The target is a ligand-binding SRPBCC domain-containing protein from Salipaludibacillus, or possibly one domain of it. The site lies mostly on its beta strands, where aromatic and aliphatic side chains sit among charged ones. The binder is a nanobody, numbered sequentially along its chain rather than by an antibody scheme.

Target sequence: MFNLTFYYETIIDESLTEVWRFFQSTENLAQMTRLPKIAVLGDSNVYEGAKVHLRLNFLLLNFYWKGTISETVDGVYFIDEGEKLPWPIRSWQHVHTFKALSHNQTQMIDRISVSSFLPSRIMTIGLTMMFSNREKYLHHYFN

Starting nanobody: EVQLVESGGGVVQPGGSLRLSCVASRITYILLDIAWYRQTPGNQRDWLATIFDPDIKFYADSVKGRFTVSRDNAKNTVYLQMNSLRPEDTALYYCRDSTRGYWGQGTLVTVSS

Modelled complex:
Amino acid sequence: MFNLTFYYETIIDESLTEVWRFFQSTENLAQMTRLPKIAVLGDSNVYEGAKVHLRLNFLLLNFYWKGTISETVDGVYFIDEGEKLPWPIRSWQHVHTFKALSHNQTQMIDRISVSSFLPSRIMTIGLTMMFSNREKYLHHYFN
Amino acid sequence: EVQLVESGGGVVQPGGSLRLSCVASRITYILLDIAWYRQTPGNQRDWLATIFDPDIKFYADSVKGRFTVSRDNAKNTVYLQMNSLRPEDTALYYCRDSTRGYWGQGTLVTVSS
Repeated sequence: MFNLTFYYETIIDESLTEVWRFFQSTENLAQMTRLPKIAVLGDSNVYEGAKVHLRLNFLLLNFYWKGTISETVDGVYFIDEGEKLPWPIRSWQHVHTFKALSHNQTQMIDRISVSSFLPSRIMTIGLTMMFSNREKYLHHYFN
Repeated sequence: EVQLVESGGGVVQPGGSLRLSCVASRITYILLDIAWYRQTPGNQRDWLATIFDPDIKFYADSVKGRFTVSRDNAKNTVYLQMNSLRPEDTALYYCRDSTRGYWGQGTLVTVSS
């Protein structure tokens, strides 16, 4: 069993209001991930207490993810917690933070606390690739 | 199970300062993420400030520049330094563990001349 705390910074040339609005729907979050392909099964709105139910597709395999939005502070941050996670992931917490650097530039810092059967180096590589691809999508979407 | 105990409340004149403490006990985690809220009678709790590990801080516009959140991990304690206090800052102040959603009992701050 391996534990990892992972951080990723993304700077987006868009106002905090618009970036925050984008992240208030898990459908939008699903669209920016290429691998795994993510489908939202049910309510896609982000609010404190919301249940998140996802299907994760890795090529020929489907996995299911259930979690909850445990805290939301409007225009500042929200947190999702894993409830039922696919092997090899045993626990998951994702803190999504948003800070205005200027009226048209937003800093995002994502912190992921994960426990899994994957060595931390392998998980770090996978998370780095996922957030790097997410960053490219966001830069394209907001420009 | 986590227990949070706020302290440091009291009576202070306008323009004064107070430092609140949130001590976390029975912790089994490495990360201590604490949010501060306040509540006046008949109203919902208002968010004030949050500190995430390692040192990511956020403030509500109403307190930005006057309040500062900080922590001492060795003591499992988060502080809220409140400066330039105003009568409208009078409230019951709570800390919340953002990881598990636990609340402390609250500490009363009264700003009056």

Every structure and every effect on binding here comes from computation, not experiment.

At the start, the nanobody's CDR2 loop lies across the strands, with Phe52 against target Tyr77, Ile79, Val95 and Thr97. Asp33 in CDR1 forms a salt bridge with target Arg111, while Arg96 and Ser98 in CDR3 engage target Glu71. Each variant is made from, and compared with, the best design so far: the incumbent. Mutations always refer to the nanobody.

Problem: Is the effect of Phe58→Ala on affinity positive, negative or null?

Solution: Negative, by prediction. In CDR2, Phe58 rests against target Val76, Thr97 and Lys99, whereas alanine only grazes Val76. Framework Trp47 gains contact with target Tyr77, but that apparently cannot make up for the lost nonpolar surface. The starting design remains the incumbent.

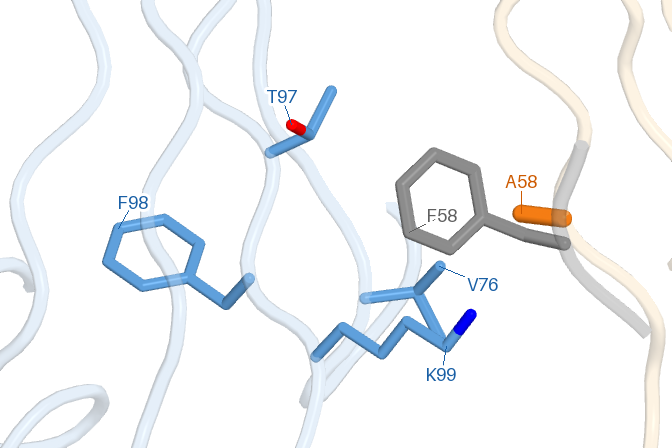
Phe58→Ala near target Val76, Thr97 and Lys99, with the old side chain gray, the new one orange and target residues blue. In every panel, a dashed line is a polar contact in that particular model; a bond that most other predictions lack is treated as absent in the text.

Problem: After Pro54→Ile + Arg96→Trp, does binding go down?

Solution: No, predicted binding stays about level. Isoleucine leans on target Tyr7 as proline does, though binder Asp53 loses its backbone hydrogen bond to that tyrosine. Tryptophan gives up the salt bridges to target Glu48 and Glu71 and only brushes Glu71. The contacts don't explain why these losses cost so little. Neither mutation is kept.

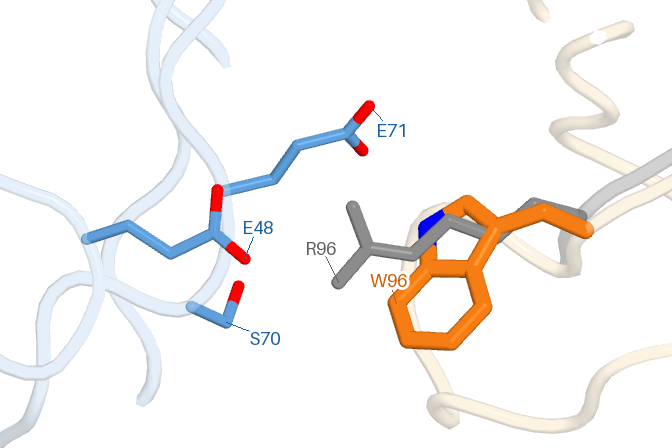
Arg96→Trp beside target Glu48, Ser70 and Glu71.

Problem: Does Ile56→Lys + Ser98→Gln impair binding?

Solution: Yes, modelled binding is impaired. Lysine preserves CDR2's contact with target Ile109. Glutamine keeps the hydrogen bond to target Glu71 and adds one to Tyr77, while binder Arg96 loses its close fit against Glu71. A charge beside a hydrophobic residue may be costly, or glutamine may crowd its neighbour. The incumbent stays.

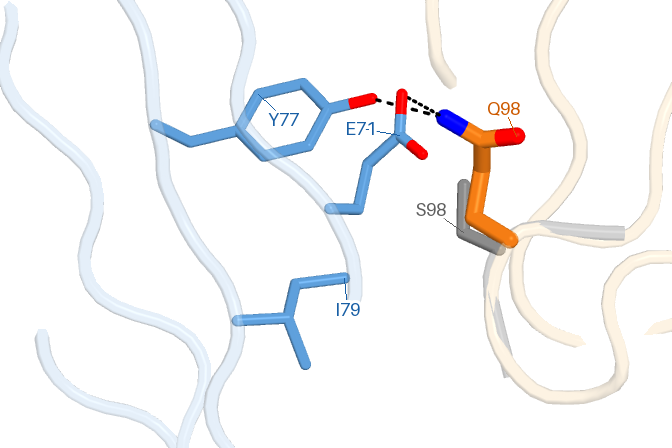
Ser98→Gln with target Glu71, Tyr77 and Ile79.

Problem: With Asp53→Ala + Phe58→Leu, is binding tightened or loosened?

Solution: Tightened, by the look of the model. Position 53 in CDR2 retains its backbone hydrogen bond to target Tyr7 and gains one to Arg111. Leucine holds on to target Val76 and Thr97 and trades Lys99 for Tyr77, which binder Trp47 now also meets. Leucine plausibly supplies the nonpolar bulk that alanine lacked at 58, though the credit cannot be divided between the mutations. This variant becomes the incumbent.

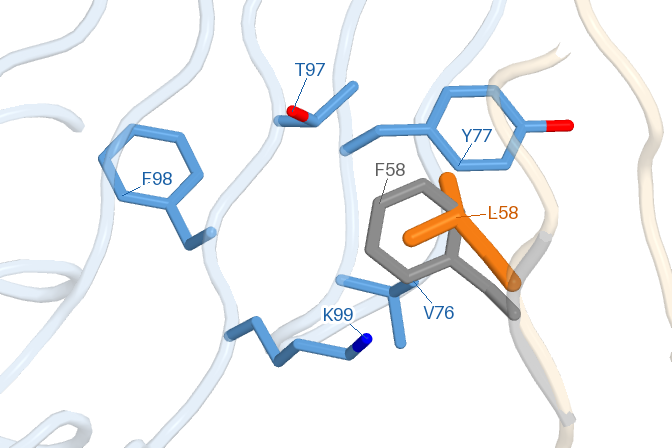
Phe58→Leu among target Val76, Tyr77, Thr97 and Lys99.

Problem: Would the Ile30→Ser variant be a stronger or a weaker candidate?

Solution: Stronger, the prediction suggests. Neither residue at this CDR1 position makes lasting contact with the target, so the interface offers no explanation. A small polar side chain may simply suit the loop's shape or solvent exposure better. Ser30 joins the incumbent.

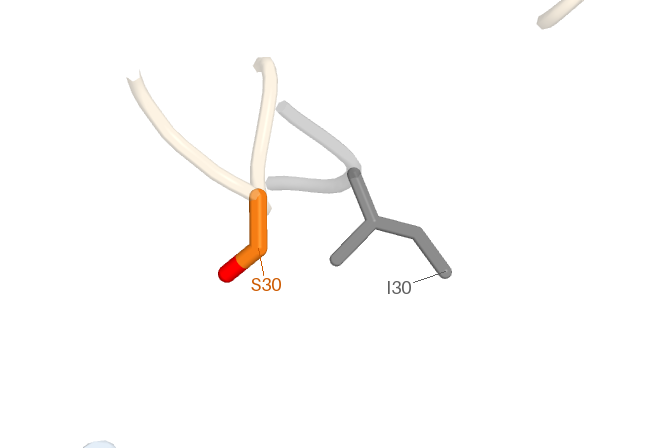
Ile30→Ser, with no target residue near enough to draw.

Problem: If we make Phe52→Met + Thr99→Ser, do we lose affinity?

Solution: Yes, predicted affinity falls sharply. Methionine reaches target Tyr77 and Val95 but not Ile79 or Thr97, and binder Leu58 also loses Thr97. In CDR3, Ser99 gains a hydrogen bond to target Gln93, and Arg96 and Ser98 gain bonds to target Ser70. These polar additions seem a poor exchange for a broad ring covering a hydrophobic patch. Both mutations are dropped.

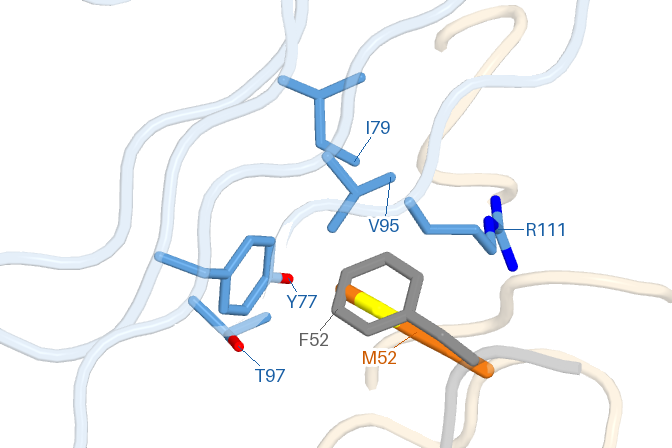
Phe52→Met facing target Tyr77, Ile79, Val95 and Thr97.

Problem: Is the effect of Thr99→Phe on affinity positive, negative or null?

Solution: Negative, as computed. Threonine and phenylalanine both just skim target Glu81 and Gln93, so the contacts say little. A large nonpolar ring probably has little to gain beside these polar side chains. Threonine stays in the incumbent.

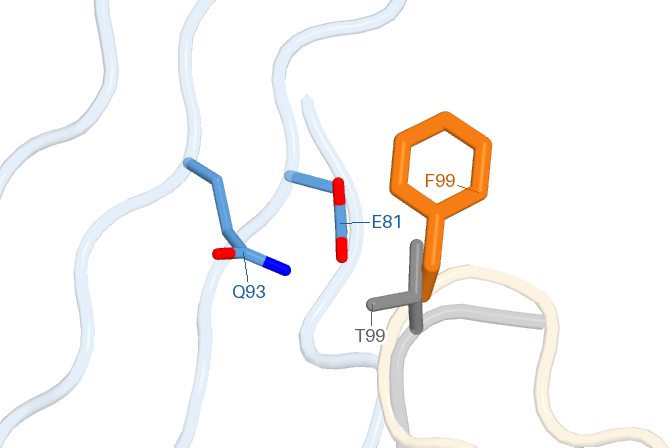
Thr99→Phe next to target Glu81 and Gln93.

Problem: Does binding drop after Leu31→Gln + Ala53→Tyr?

Solution: No, it is predicted to stay about level. Leu31 in CDR1 lies only loosely against target Thr5, Arg111 and Ser113, and glutamine makes a hydrogen bond to Ser113. Tyrosine keeps the bonds to target Tyr7 and Arg111, which come from the backbone and need not depend on side-chain size. The incumbent is unchanged.

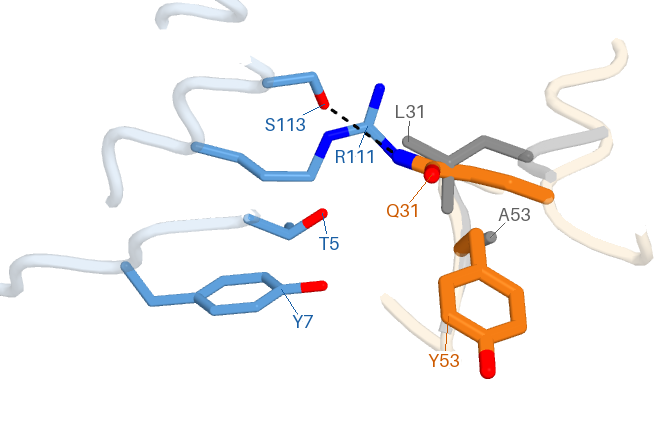
Leu31→Gln + Ala53→Tyr with target Thr5, Tyr7, Arg111 and Ser113.

Problem: Does Asp33→Thr + Phe52→Tyr impair binding?

Solution: Yes, predicted binding is badly impaired. The model cannot place this variant reliably, so its contacts are unknown. Threonine lacks the charge for a salt bridge with target Arg111, and tyrosine would bring a hydroxyl to the largely nonpolar patch around target Ile79 and Val95. Either could be responsible, and neither is adopted.

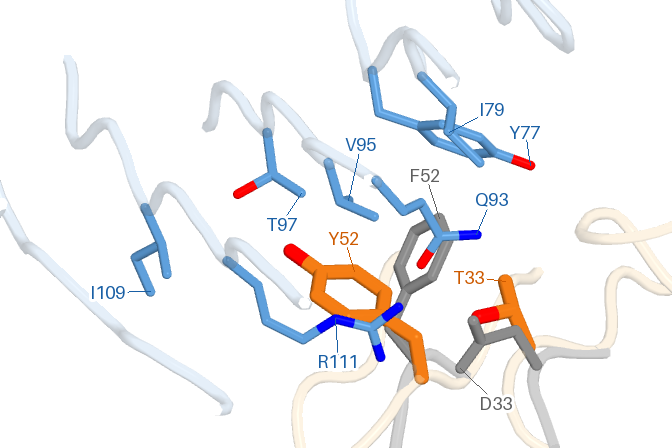
Asp33→Thr + Phe52→Tyr laid onto the earlier design's pose, near target Tyr77, Ile79, Val95 and Arg111.

Problem: With Arg96→Lys + Thr99→Asn, is binding tightened or loosened?

Solution: Tightened, going by the prediction. Lysine keeps the salt bridge to target Glu71 and lets go of Glu48. Asparagine turns a glancing contact into a hydrogen bond with target Gln93, a natural pairing of amides. That bond may contribute, although neither mutation is tested alone. Both enter the incumbent.

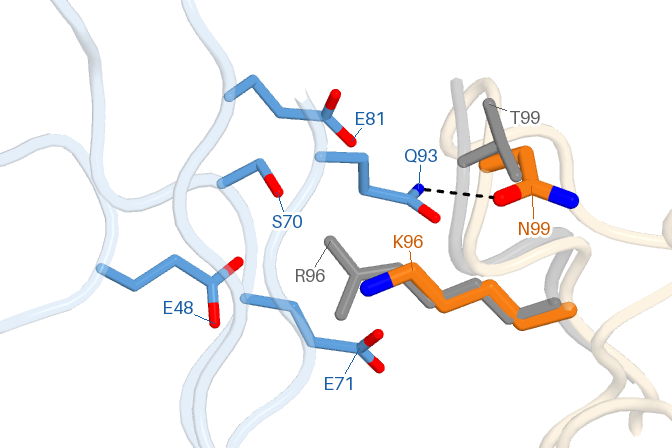
Arg96→Lys + Thr99→Asn with target Glu48, Glu71, Glu81 and Gln93.

Problem: Would Leu31→Ile + Phe52→Leu make a stronger or a weaker candidate?

Solution: Much weaker, the model indicates. Isoleucine at 31 stays as loosely engaged as leucine. At 52, however, the snug fit against target Tyr77, Ile79, Val95 and Thr97 shrinks to faint contact with Val95, Thr97 and Arg111, and binder Leu58 slips off Thr97. Being hydrophobic seems insufficient here without the ring's reach and shape. The incumbent stands.

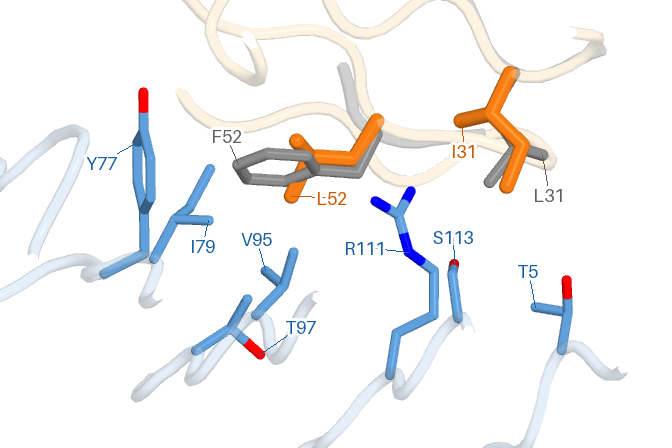
Leu31→Ile + Phe52→Leu near target Thr5, Tyr77, Ile79, Val95 and Thr97.

Problem: If we make Pro54→Phe + Leu58→Gly, do we lose affinity?

Solution: Yes, expected affinity falls steeply, and no trustworthy binding pose emerges. Glycine removes the side chain that covers target Val76, Tyr77 and Thr97, which fits the earlier loss with alanine. Replacing the rigid proline beside target Tyr7 may also unsettle CDR2. The pair is discarded.

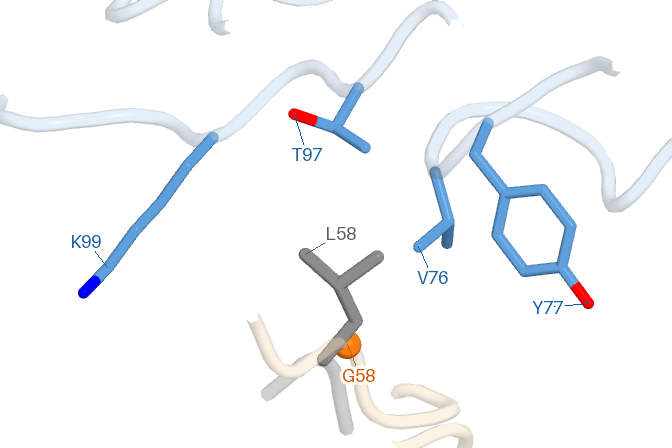
Leu58→Gly beside target Val76, Tyr77, Thr97 and Lys99.

Problem: Is the effect of Ser98→Tyr on affinity positive, negative or null?

Solution: Strongly negative, by prediction. Tyrosine presses against target Glu71 and Ile79 and hydrogen-bonds to Ser70 and Glu81, while binder Phe52 gains contact with target Arg111. But serine's hydrogen bond to Glu71 disappears, as does the salt bridge from binder Lys96. The ring appears too bulky for this polar arrangement, so serine stays.

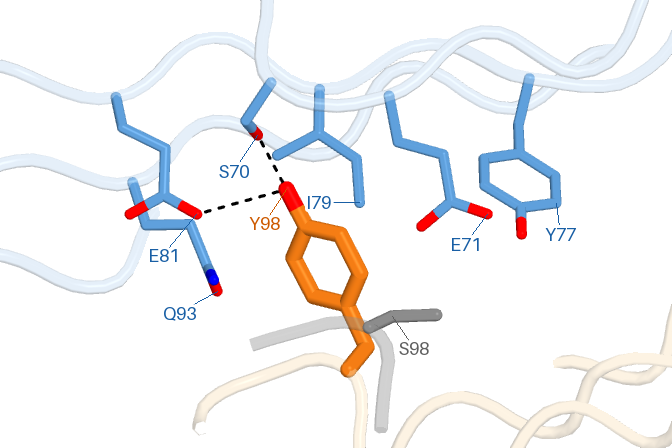
Ser98→Tyr among target Ser70, Glu71, Ile79 and Glu81.

Problem: After Asp55→Leu + Ser98→Tyr, does binding go down?

Solution: Yes, modelled binding goes down a long way. Position 55 in CDR2 stays clear of the target with either residue. This time tyrosine lies against target Glu71 and Tyr77 and hydrogen-bonds to both, while binder Phe52 and Ile56 pick up target Arg111 and Thr97, respectively. These added contacts don't explain the loss, but tyrosine alone was already costly, which points to its size rather than any one broken bond. The incumbent holds.

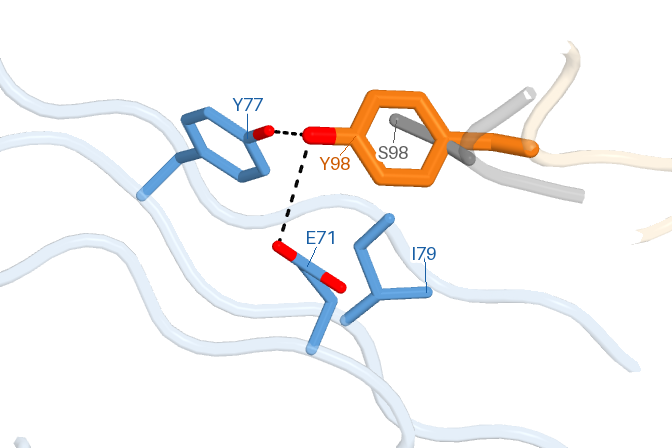
Ser98→Tyr with target Glu71, Tyr77 and Ile79.

Problem: Does Ala53→Asn + Asn99→Phe impair binding?

Solution: Yes, severely, according to the model. Asn53 preserves the backbone bonds to target Tyr7 and Arg111. Phe99 settles against target Glu81 and Gln93 but cannot hydrogen-bond to Gln93 as asparagine does. Since phenylalanine also hurt here on its own, it is the likelier cause. Neither mutation is carried forward.

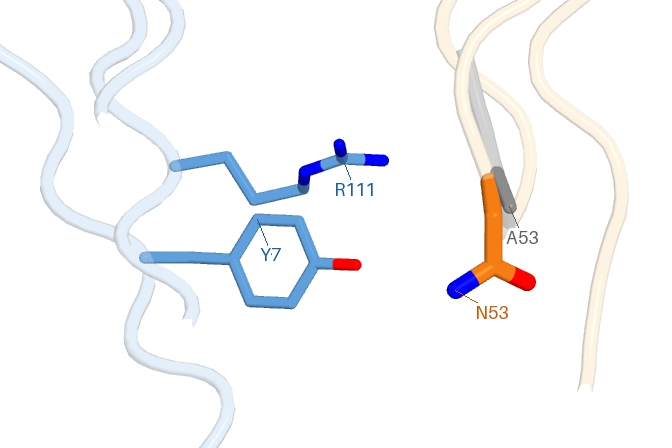
Ala53→Asn beside target Tyr7 and Arg111.

Problem: With Leu31→Arg + Phe52→Leu, is binding tightened or loosened?

Solution: Greatly loosened, by the look of the prediction. Arginine hydrogen-bonds to target Gln93 but brings its positive charge close to target Arg111. Leu52 makes only light contact with target Ile79, Val95 and Arg111, and binder Leu58 again loses target Thr97. Charge repulsion may compound a poorly filled patch. The incumbent remains.

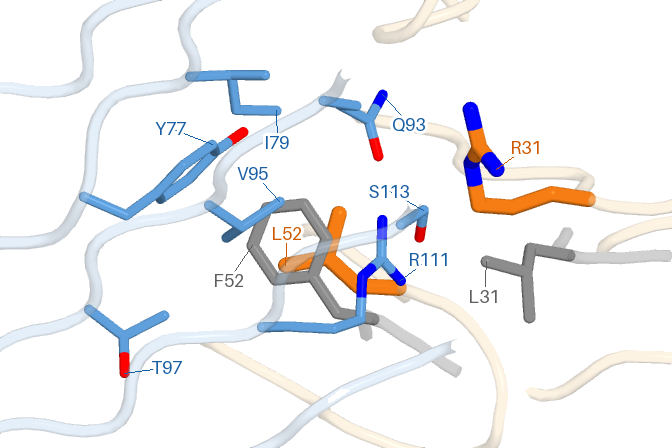
Leu31→Arg + Phe52→Leu near target Ile79, Gln93, Val95 and Arg111.

Problem: Would Ala53→Pro + Ile56→Phe make a stronger or a weaker candidate?

Solution: Far weaker, as modelled. Proline, which has no backbone NH, keeps the bond to target Arg111 but loses the one to Tyr7. Ile56 by now rests on target Tyr7, and phenylalanine extends that contact to Thr97 and Arg111. Meanwhile, binder Phe52 loses Thr97 and Pro54 loses Tyr7. Binder Asp33 swaps its salt bridge for a hydrogen bond to target Gln93, ending up near the like-charged Glu81, and binder Lys64 approaches target Lys99. The interface seems to have shifted, and both mutations are rejected.

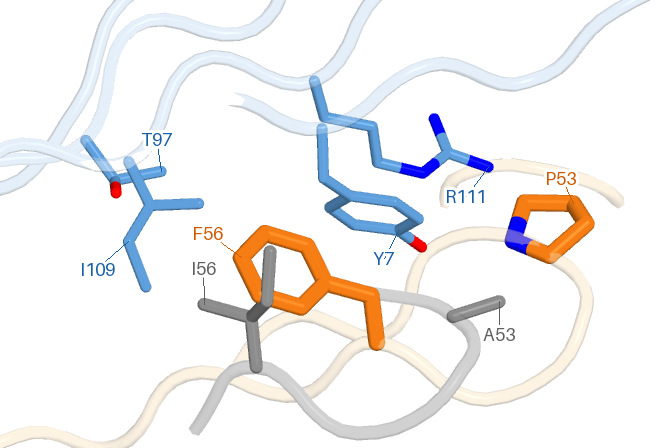
Ala53→Pro + Ile56→Phe with target Tyr7, Thr97, Ile109 and Arg111.

Problem: If we make Ala53→Phe, do we lose affinity?

Solution: No, predicted affinity is roughly kept. The backbone bonds to target Tyr7 and Arg111 survive, as they do with tyrosine, so a ring seems tolerated but unrewarded here. Alanine stays.

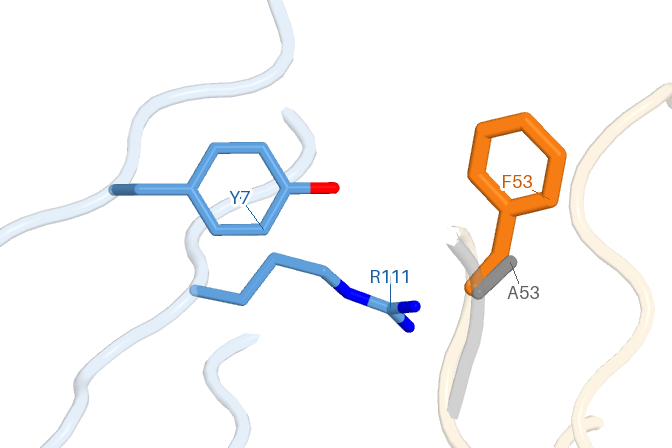
Ala53→Phe next to target Tyr7 and Arg111.

The best design overall carries Ile30→Ser + Asp53→Ala + Phe58→Leu + Arg96→Lys + Thr99→Asn. It is predicted to bind far better than the starting nanobody, with a confidently modelled interface.

Final nanobody: EVQLVESGGGVVQPGGSLRLSCVASRITYSLLDIAWYRQTPGNQRDWLATIFAPDIKLYADSVKGRFTVSRDNAKNTVYLQMNSLRPEDTALYYCKDSNRGYWGQGTLVTVSS

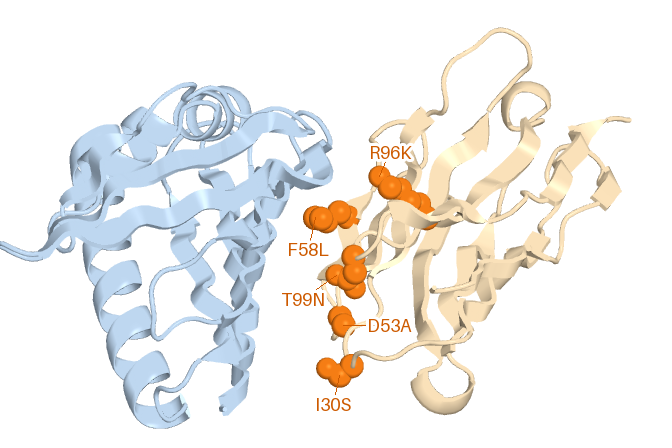
The whole final complex, with the target pale blue, the nanobody pale orange and side chains that differ from the start as orange spheres.

What does this target want from a binder? The predictions favor a hydrophobic centre supplied mainly by CDR2. Phe52 covers target Tyr77, Ile79, Val95 and Thr97, and every variant replacing it fares far worse, though each carries a second mutation. Position 58 calls for a substantial nonpolar side chain, such as leucine, over target Val76. Trp47 and Thr50 help hold target Tyr77, while Pro54 and Ile56 meet target Tyr7. Position 53 works through its backbone and accepts alanine or an aromatic ring.

Around that centre, the predictions favor matched polar partners: Asp33 for target Arg111, a small Ser98 for Glu71, and Asn99 for Gln93. Lys96 also pairs with Glu71, although one variant without a charge there holds level. Away from the interface, serine is preferred to isoleucine at 30.

The models argue against very small residues at 58, tyrosine at 98 and phenylalanine at 99. On the evidence of paired mutations only, they also discourage proline at 53 and a positive charge near target Arg111.